The starting design was an 86-residue minibinder against a dimethylamine monooxygenase subunit DmmA-like C-terminal domain-containing protein from Bacillaceae. All structures and outcomes described here were computed, and none was tested experimentally.

Target sequence: MNDIKNGPIFQPGKKHYVLCGDEEGLNTLNPIKQILTNEQMSFEEIHLILECSSEVDRKLEMQKIGTFLYVAAERKKLRKVLSMATKLGYSPEEAQYIIVGKEEKRIFCCRCHVISSVCGESIKRGILNCPACSLKLELSDHYSSIKDAYLGYVAEVK

Starting design: GLSPQEIAEILAEMAQLAEERAALEREIASYDAEMEGYGAIMRASGDEQEILDASRQTPITFAEQVPAEKALGKKTTRHGYLKKML

Predicted complex (target, then binder):
Amino acid sequence: MNDIKNGPIFQPGKKHYVLCGDEEGLNTLNPIKQILTNEQMSFEEIHLILECSSEVDRKLEMQKIGTFLYVAAERKKLRKVLSMATKLGYSPEEAQYIIVGKEEKRIFCCRCHVISSVCGESIKRGILNCPACSLKLELSDHYSSIKDAYLGYVAEVK
Amino acid sequence: GLSPQEIAEILAEMAQLAEERAALEREIASYDAEMEGYGAIMRASGDEQEILDASRQTPITFAEQVPAEKALGKKTTRHGYLKKML
Repeated sequence: MNDIKNGPIFQPGKKHYVLCGDEEGLNTLNPIKQILTNEQMSFEEIHLILECSSEVDRKLEMQKIGTFLYVAAERKKLRKVLSMATKLGYSPEEAQYIIVGKEEKRIFCCRCHVISSVCGESIKRGILNCPACSLKLELSDHYSSIKDAYLGYVAEVK
Repeated sequence: GLSPQEIAEILAEMAQLAEERAALEREIASYDAEMEGYGAIMRASGDEQEILDASRQTPITFAEQVPAEKALGKKTTRHGYLKKML
């Protein structure tokens, strides 16, 4: 299972490292890059803003066994690369995934099935109106990795 | 190199994983369809009890789908890893 992490942890003992991210993501990976540079370890960078999806997929596919993958990016881009890496056989022991940017959660509305992004205040309260259909929802702890969303169920009023 | 026996074993496992993944994909799609049915009831029914029953079933079905999603991910990763070995 590929767990998303709060920040990168250097994983020693690999033959090659891939640092993949958008601008903020690659900045977040700078501590790893400094370690790799100082230890003269083999690595390469993939800039998600500069490279199209097919180029990213091809670069990840061409990596040999013994490569460690770091991905740091905003949620949408991160999830796309995570899906690519999973299909290409990167196990949780061969990769780290870090979301950068504002804290947000996605909520799946039990009535209209629209997935909406919610931020800090709604997350703290755990209750919101569905932006699409106005149903009052309670944020559950049931998470779907395929939807990248938590279930919003009918809020108990009263 | 891999021996002919090792290659045959890898190919056999990949074939089995492909079948298991397809079955899990169908299972996940079935859960999605079930939840879509509950959503349709909640949007259109004039019967409060029917709406309530649908609203209570949705979390149950959503939760049942999660193990299938996890299994699909693991088998997808294993399949990709085996392919890389060839």

Two binder helices lay against the target. On the first, Asp32 formed a salt bridge with target Lys147, while Met35, Glu36, Met42 and Arg43 met the target's Cys110–His113 stretch. On the second, Phe62 rested among target Phe108, His142, Tyr143, Ser144 and Leu151, and Glu69 hydrogen-bonded to the target's Ser144–Ile146 loop. Later residues reached target Ile65 and Thr86–Ser91. Each mutant of the binder was compared with the working design, the best obtained up to that point.

The Glu36Ala+Gly80Arg change was predicted to hurt binding severely. Glu36 had hydrogen-bonded to target His113, and Gly80 had grazed target Lys87–Gly89. The mutant could not be placed reliably, so the lost bond and possible crowding by arginine could not be told apart.

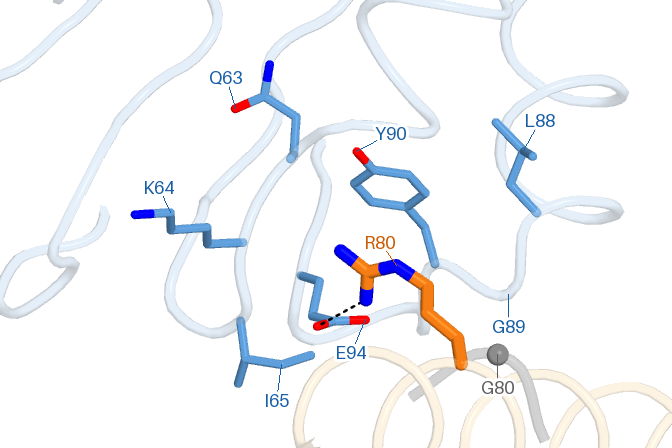
Gly80Arg near target Ile65, Leu88 and Gly89, with the old side chain gray, the new one orange and target residues blue. These views use one predicted model apiece and draw its polar contacts as dashes; some don't hold up in repeat predictions, and the text doesn't count them.

The predicted outcome of Glu36Asp+Glu69Ala was a loss. The shorter Asp36 no longer held target His113. Ala69 still touched target Ile146 but gave up the hydrogen bonds to Ser144 and Ser145, and binder Arg43 released target Arg111. Either change could have been responsible.

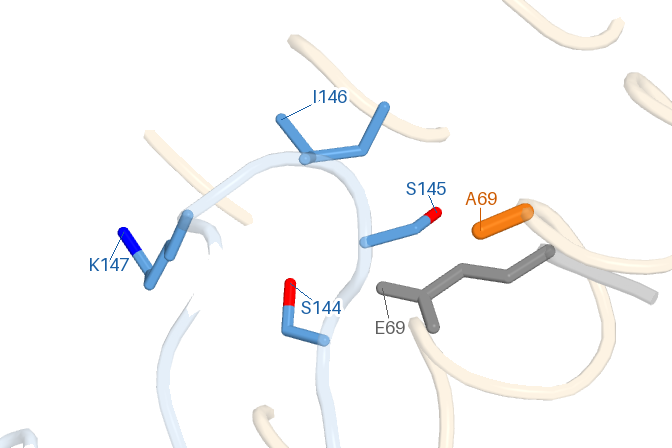
Glu69Ala beside target Ser144–Lys147.

The computed change in binding for Gly39Ala was negligible. The added methyl turned a faint contact into packing against target Arg111 and His113, perhaps offset by the loss of binder Met35's backbone hydrogen bond to His113.

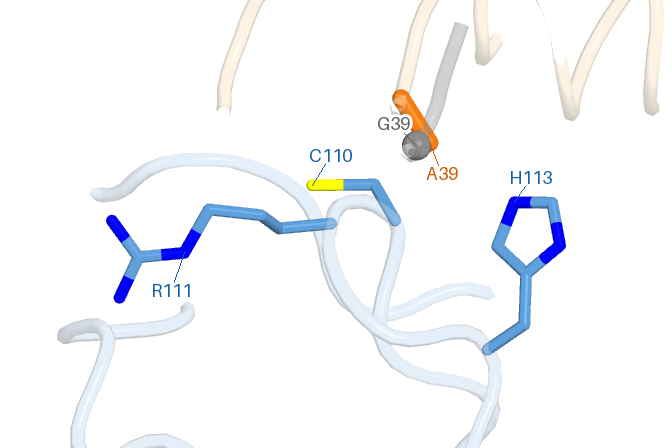
Gly39Ala with target Cys110, Arg111 and His113.

Against the working design, Glu69Lys was predicted to be far worse. No dependable binding arrangement emerged. Lysine cannot accept hydrogen bonds from the target's serine loop as glutamate can, and its positive charge may have been unwelcome near target Lys147.

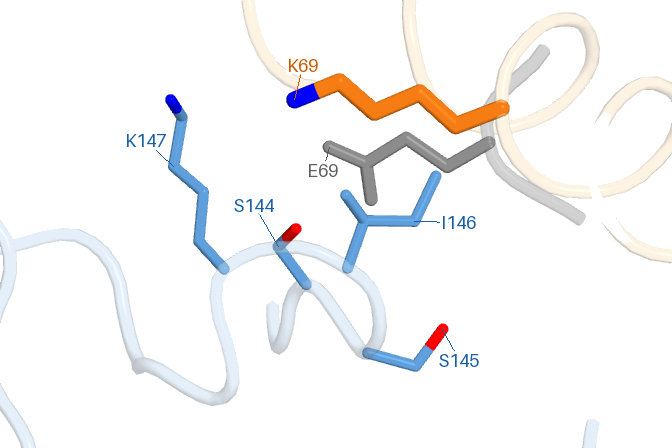
Glu69Lys beside target Ser144–Lys147.

For Ala63Gly+Pro67Ala, the model expected binding to rise. Position 63 only brushed target His142 before and after, and position 67 made no lasting contact. Nearby, binder Val66 gained packing on target Tyr143 and Ser144, while Phe62 exchanged Tyr143 for Lys147. Removing a proline may have let the helix settle, although neither change was isolated. This mutant became the working design.

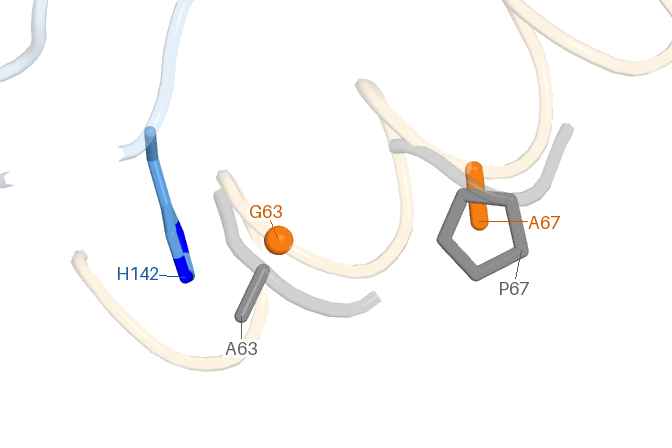
Ala63Gly+Pro67Ala with target His142.

The Glu69Asn change was predicted to hurt binding. Asparagine kept a hydrogen bond to target Ser145 and contact with Ile146, but lost the bonds to Ser144 and the Ser145 backbone. A shorter, neutral side chain apparently could not span the loop.

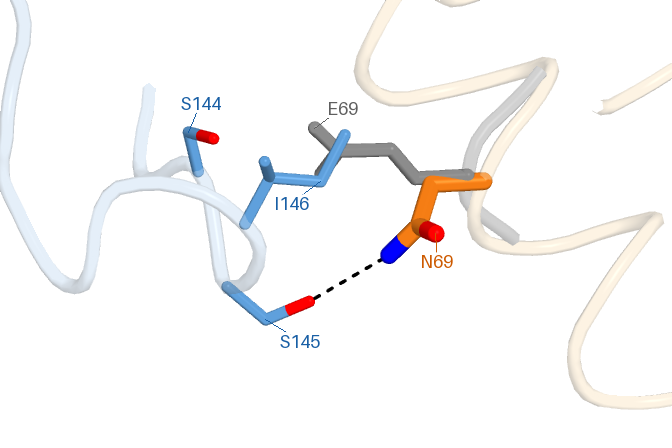
Glu69Asn beside target Ser144, Ser145 and Ile146.

For engagement of the target, the expected outcome of Gln65Asp was a loss. A hydrogen bond to target Lys147 became a salt bridge, but binder Phe62 stopped packing on that lysine. With binder Asp32 already paired to Lys147, another acid may have offered little in return.

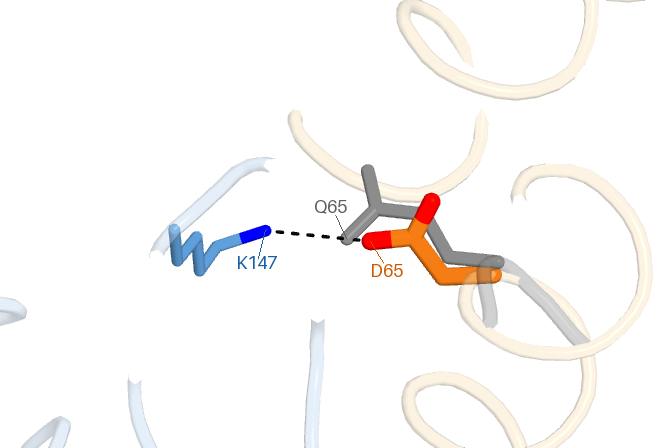
Gln65Asp with target Lys147.

Ile28Arg+Glu69Lys produced a large decrease in computed binding. Both original residues had packed on target Ile146, and the mutant found no reliable placement. Lysine at 69 had done the same alone, so little could be learned about Arg28.

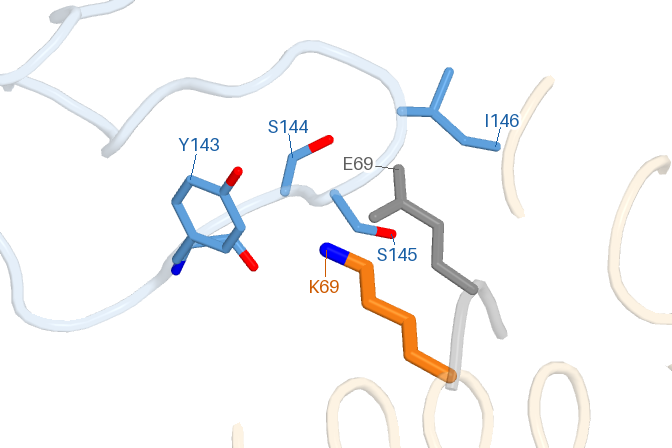
Glu69Lys near target Tyr143–Ile146, with the mutant laid onto the earlier design's pose.

Tyr81Gly was modelled as roughly equivalent to the working design and was not kept. The tyrosine had only skimmed target Ile65, Leu88 and Gly89, and glycine stayed near the last two. The ring therefore seemed to contribute little.

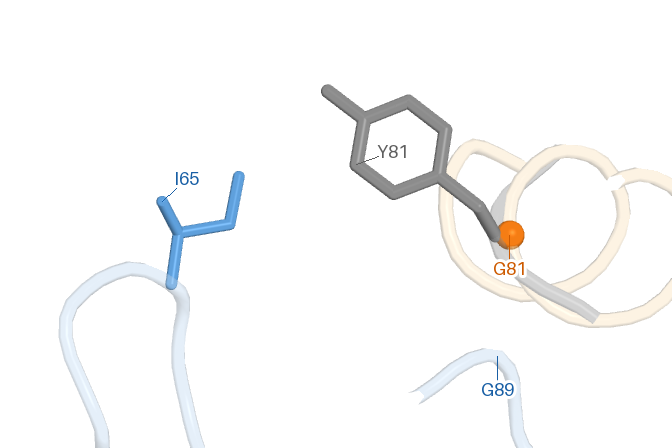
Tyr81Gly with target Ile65 and Gly89.

For Glu69Asp, binding was expected to fall. Like asparagine, aspartate retained a hydrogen bond to target Ser145 and packing on Ile146, but lost Ser144 and the backbone bond. Since the charge was preserved, glutamate's extra reach appeared to matter.

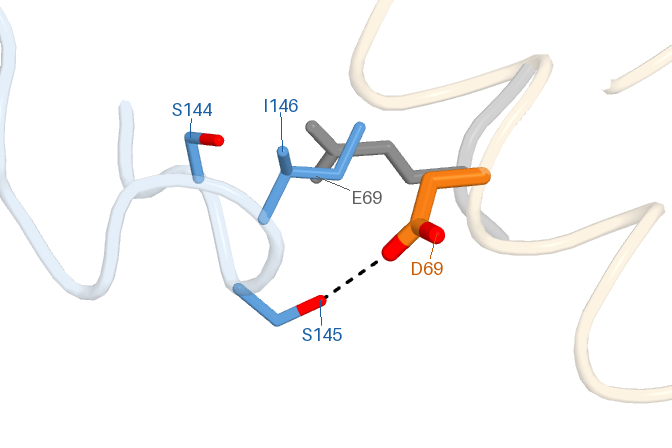
Glu69Asp beside target Ser144, Ser145 and Ile146.

The Arg56Phe+Lys84Tyr change was predicted to weaken binding. Neither residue at 56 engaged the target steadily, while Tyr84 packed on target Ile65, which lysine had only grazed. Binder Val66 lost target Tyr143, but that had also happened with Tyr81Gly, so the contacts did not explain the result.

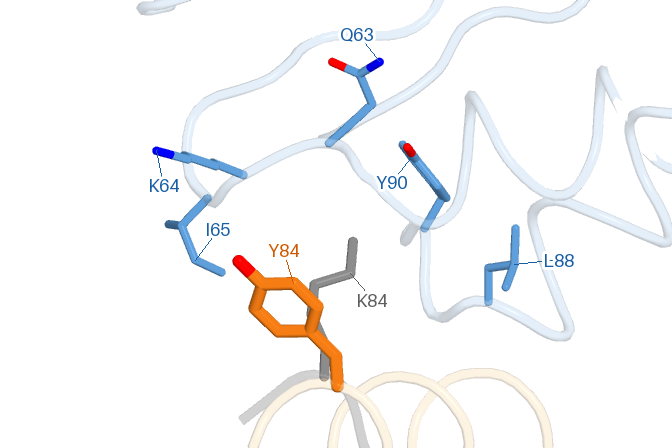
Lys84Tyr near target Ile65, Leu88 and Tyr90.

The predicted outcome of Pro59His was an improvement. Proline had made only slight contact with target His142 and Leu151. Histidine hydrogen-bonded to target Ser140 and packed on it, Leu151 and Tyr153, while binder Leu52 and Ser55 gained contacts with target Val154. The longer polar side chain probably suited this mixed surface, and removing proline may also have eased the helix. The change was carried forward.

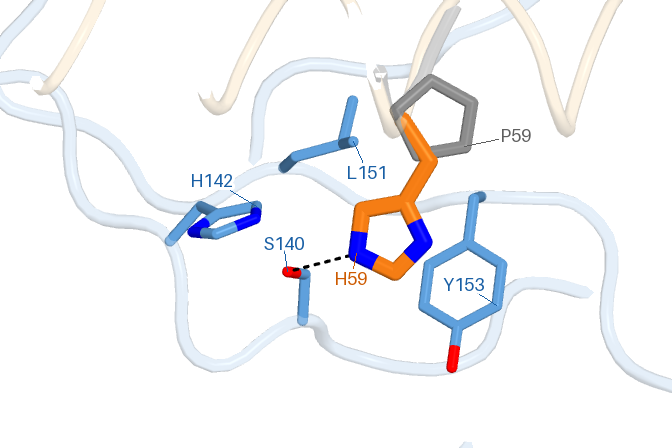
Pro59His with target Ser140, His142, Leu151 and Tyr153.

Asp32Gln brought essentially no change in computed binding. The salt bridge to target Lys147 faded to a light touch, and binder Gln65 lost its hydrogen bond to the same lysine. Both interactions thus appeared dispensable.

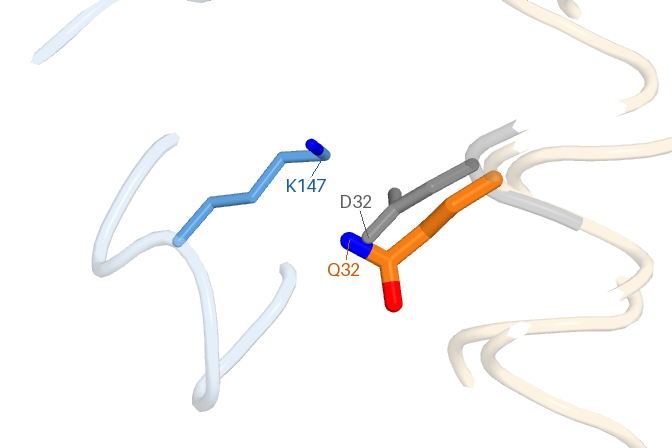
Asp32Gln with target Lys147.

Relative to the working design, Ser55Asp+Gly80Ser was predicted to be far worse. Asp55 kept serine's packing and backbone hydrogen bond with target Val154. Ser80 and binder Thr77 gained bonds to the backbones of target Leu88 and Gly89, respectively. However, binder His59 lost target Ser140 and Leu52 lost Val154. The helix may have shifted, though which change was responsible remained unclear.

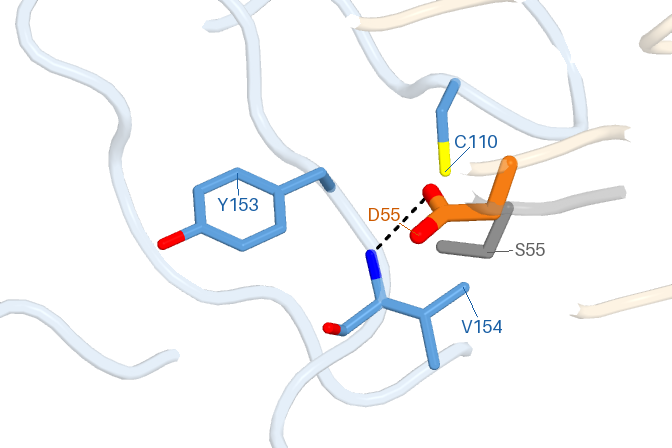
Ser55Asp with target Cys110, Tyr153 and Val154.

For Gly39Ser+His59Glu, the model expected binding to hold. Ser39 bonded to the target's Arg111 backbone and packed on His113, while binder Met35 and Arg43 lost their hydrogen bonds there. Glu59 lost target Ser140 but still packed on Leu151 and Tyr153. That packing may have mattered more than the Ser140 bond, unless Ser39 compensated.

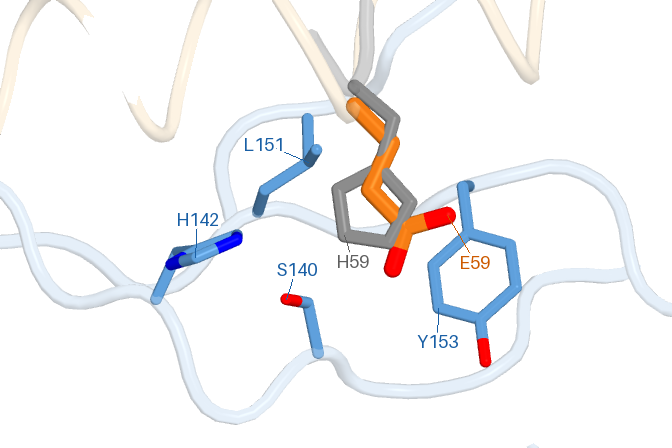
His59Glu with target Ser140, His142, Leu151 and Tyr153.

The Glu48Asp+Phe62Tyr change was predicted to be about neutral for binding. Asp48 touched target Val157, whereas glutamate had lacked a stable partner. Tyr62 preserved the phenylalanine's contacts, added target Tyr150 and hydrogen-bonded to the target's Ala149 backbone. The site accommodated a hydroxyl without evident benefit, and the pair was not kept.

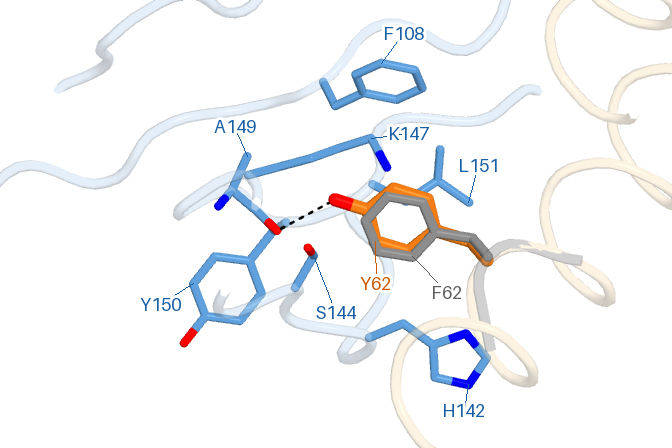
Phe62Tyr among target Phe108, His142, Ala149, Tyr150 and Leu151.

The expected outcome of Glu36Tyr+Phe62Thr was a loss. Tyr36 could only graze target His113, without glutamate's hydrogen bond. Thr62 kept target His142 and Leu151 but lost Phe108, Ser144 and Lys147. Threonine was probably too small for the site, although the two effects were not separated.

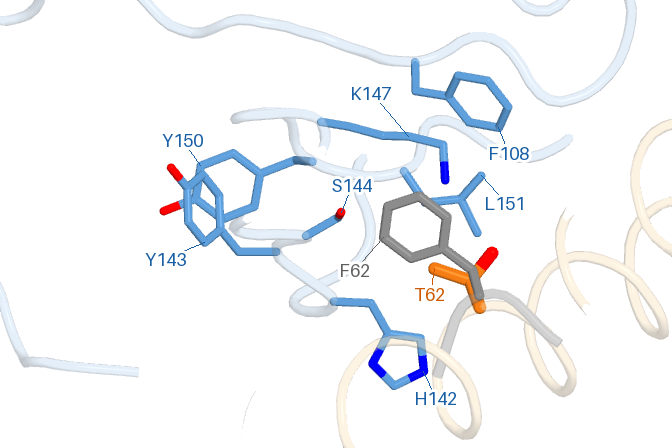
Phe62Thr among target Phe108, His142, Ser144, Lys147 and Leu151.

The best design overall carried Pro59His+Ala63Gly+Pro67Ala. It had a confidently modelled interface and was predicted to bind far better than the starting design.

Final design: GLSPQEIAEILAEMAQLAEERAALEREIASYDAEMEGYGAIMRASGDEQEILDASRQTHITFGEQVAAEKALGKKTTRHGYLKKML

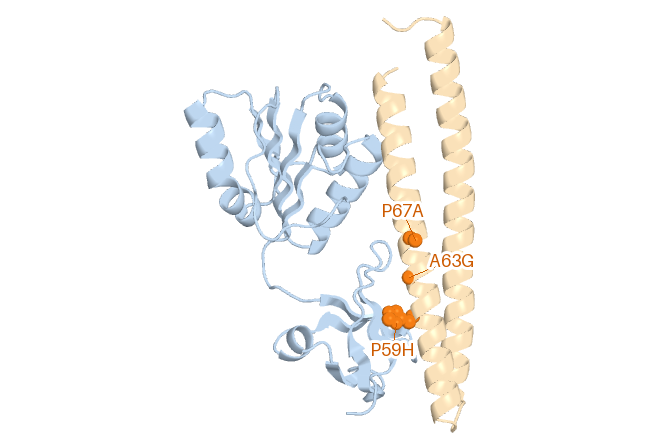
The final complex, with the target pale blue, the binder pale orange and side chains that differ from the start as orange spheres.

The predictions favored a second helix running along the target's Ser140–Val154 region, without the prolines at binder positions 59 and 67. The clearest preference was for glutamate at 69, long enough to hydrogen-bond across the target's serine loop; shorter residues fared worse and lysine far worse. Position 59 favored a side chain that reached target Leu151 and Tyr153, such as histidine, and position 62 appeared to need an aromatic ring against target Phe108, His142 and Leu151. Glutamine was preferred to aspartate at 65.

Keeping Glu36 against target His113 and glycine at 80 looked prudent, although both were only replaced alongside other changes. Positions 32, 39 and 81 tolerated the substitutions tried. Extra salt bridges or hydrogen bonds did not in themselves improve predicted binding, and the models argued against adding them at the expense of existing contacts around binder positions 59 and 62.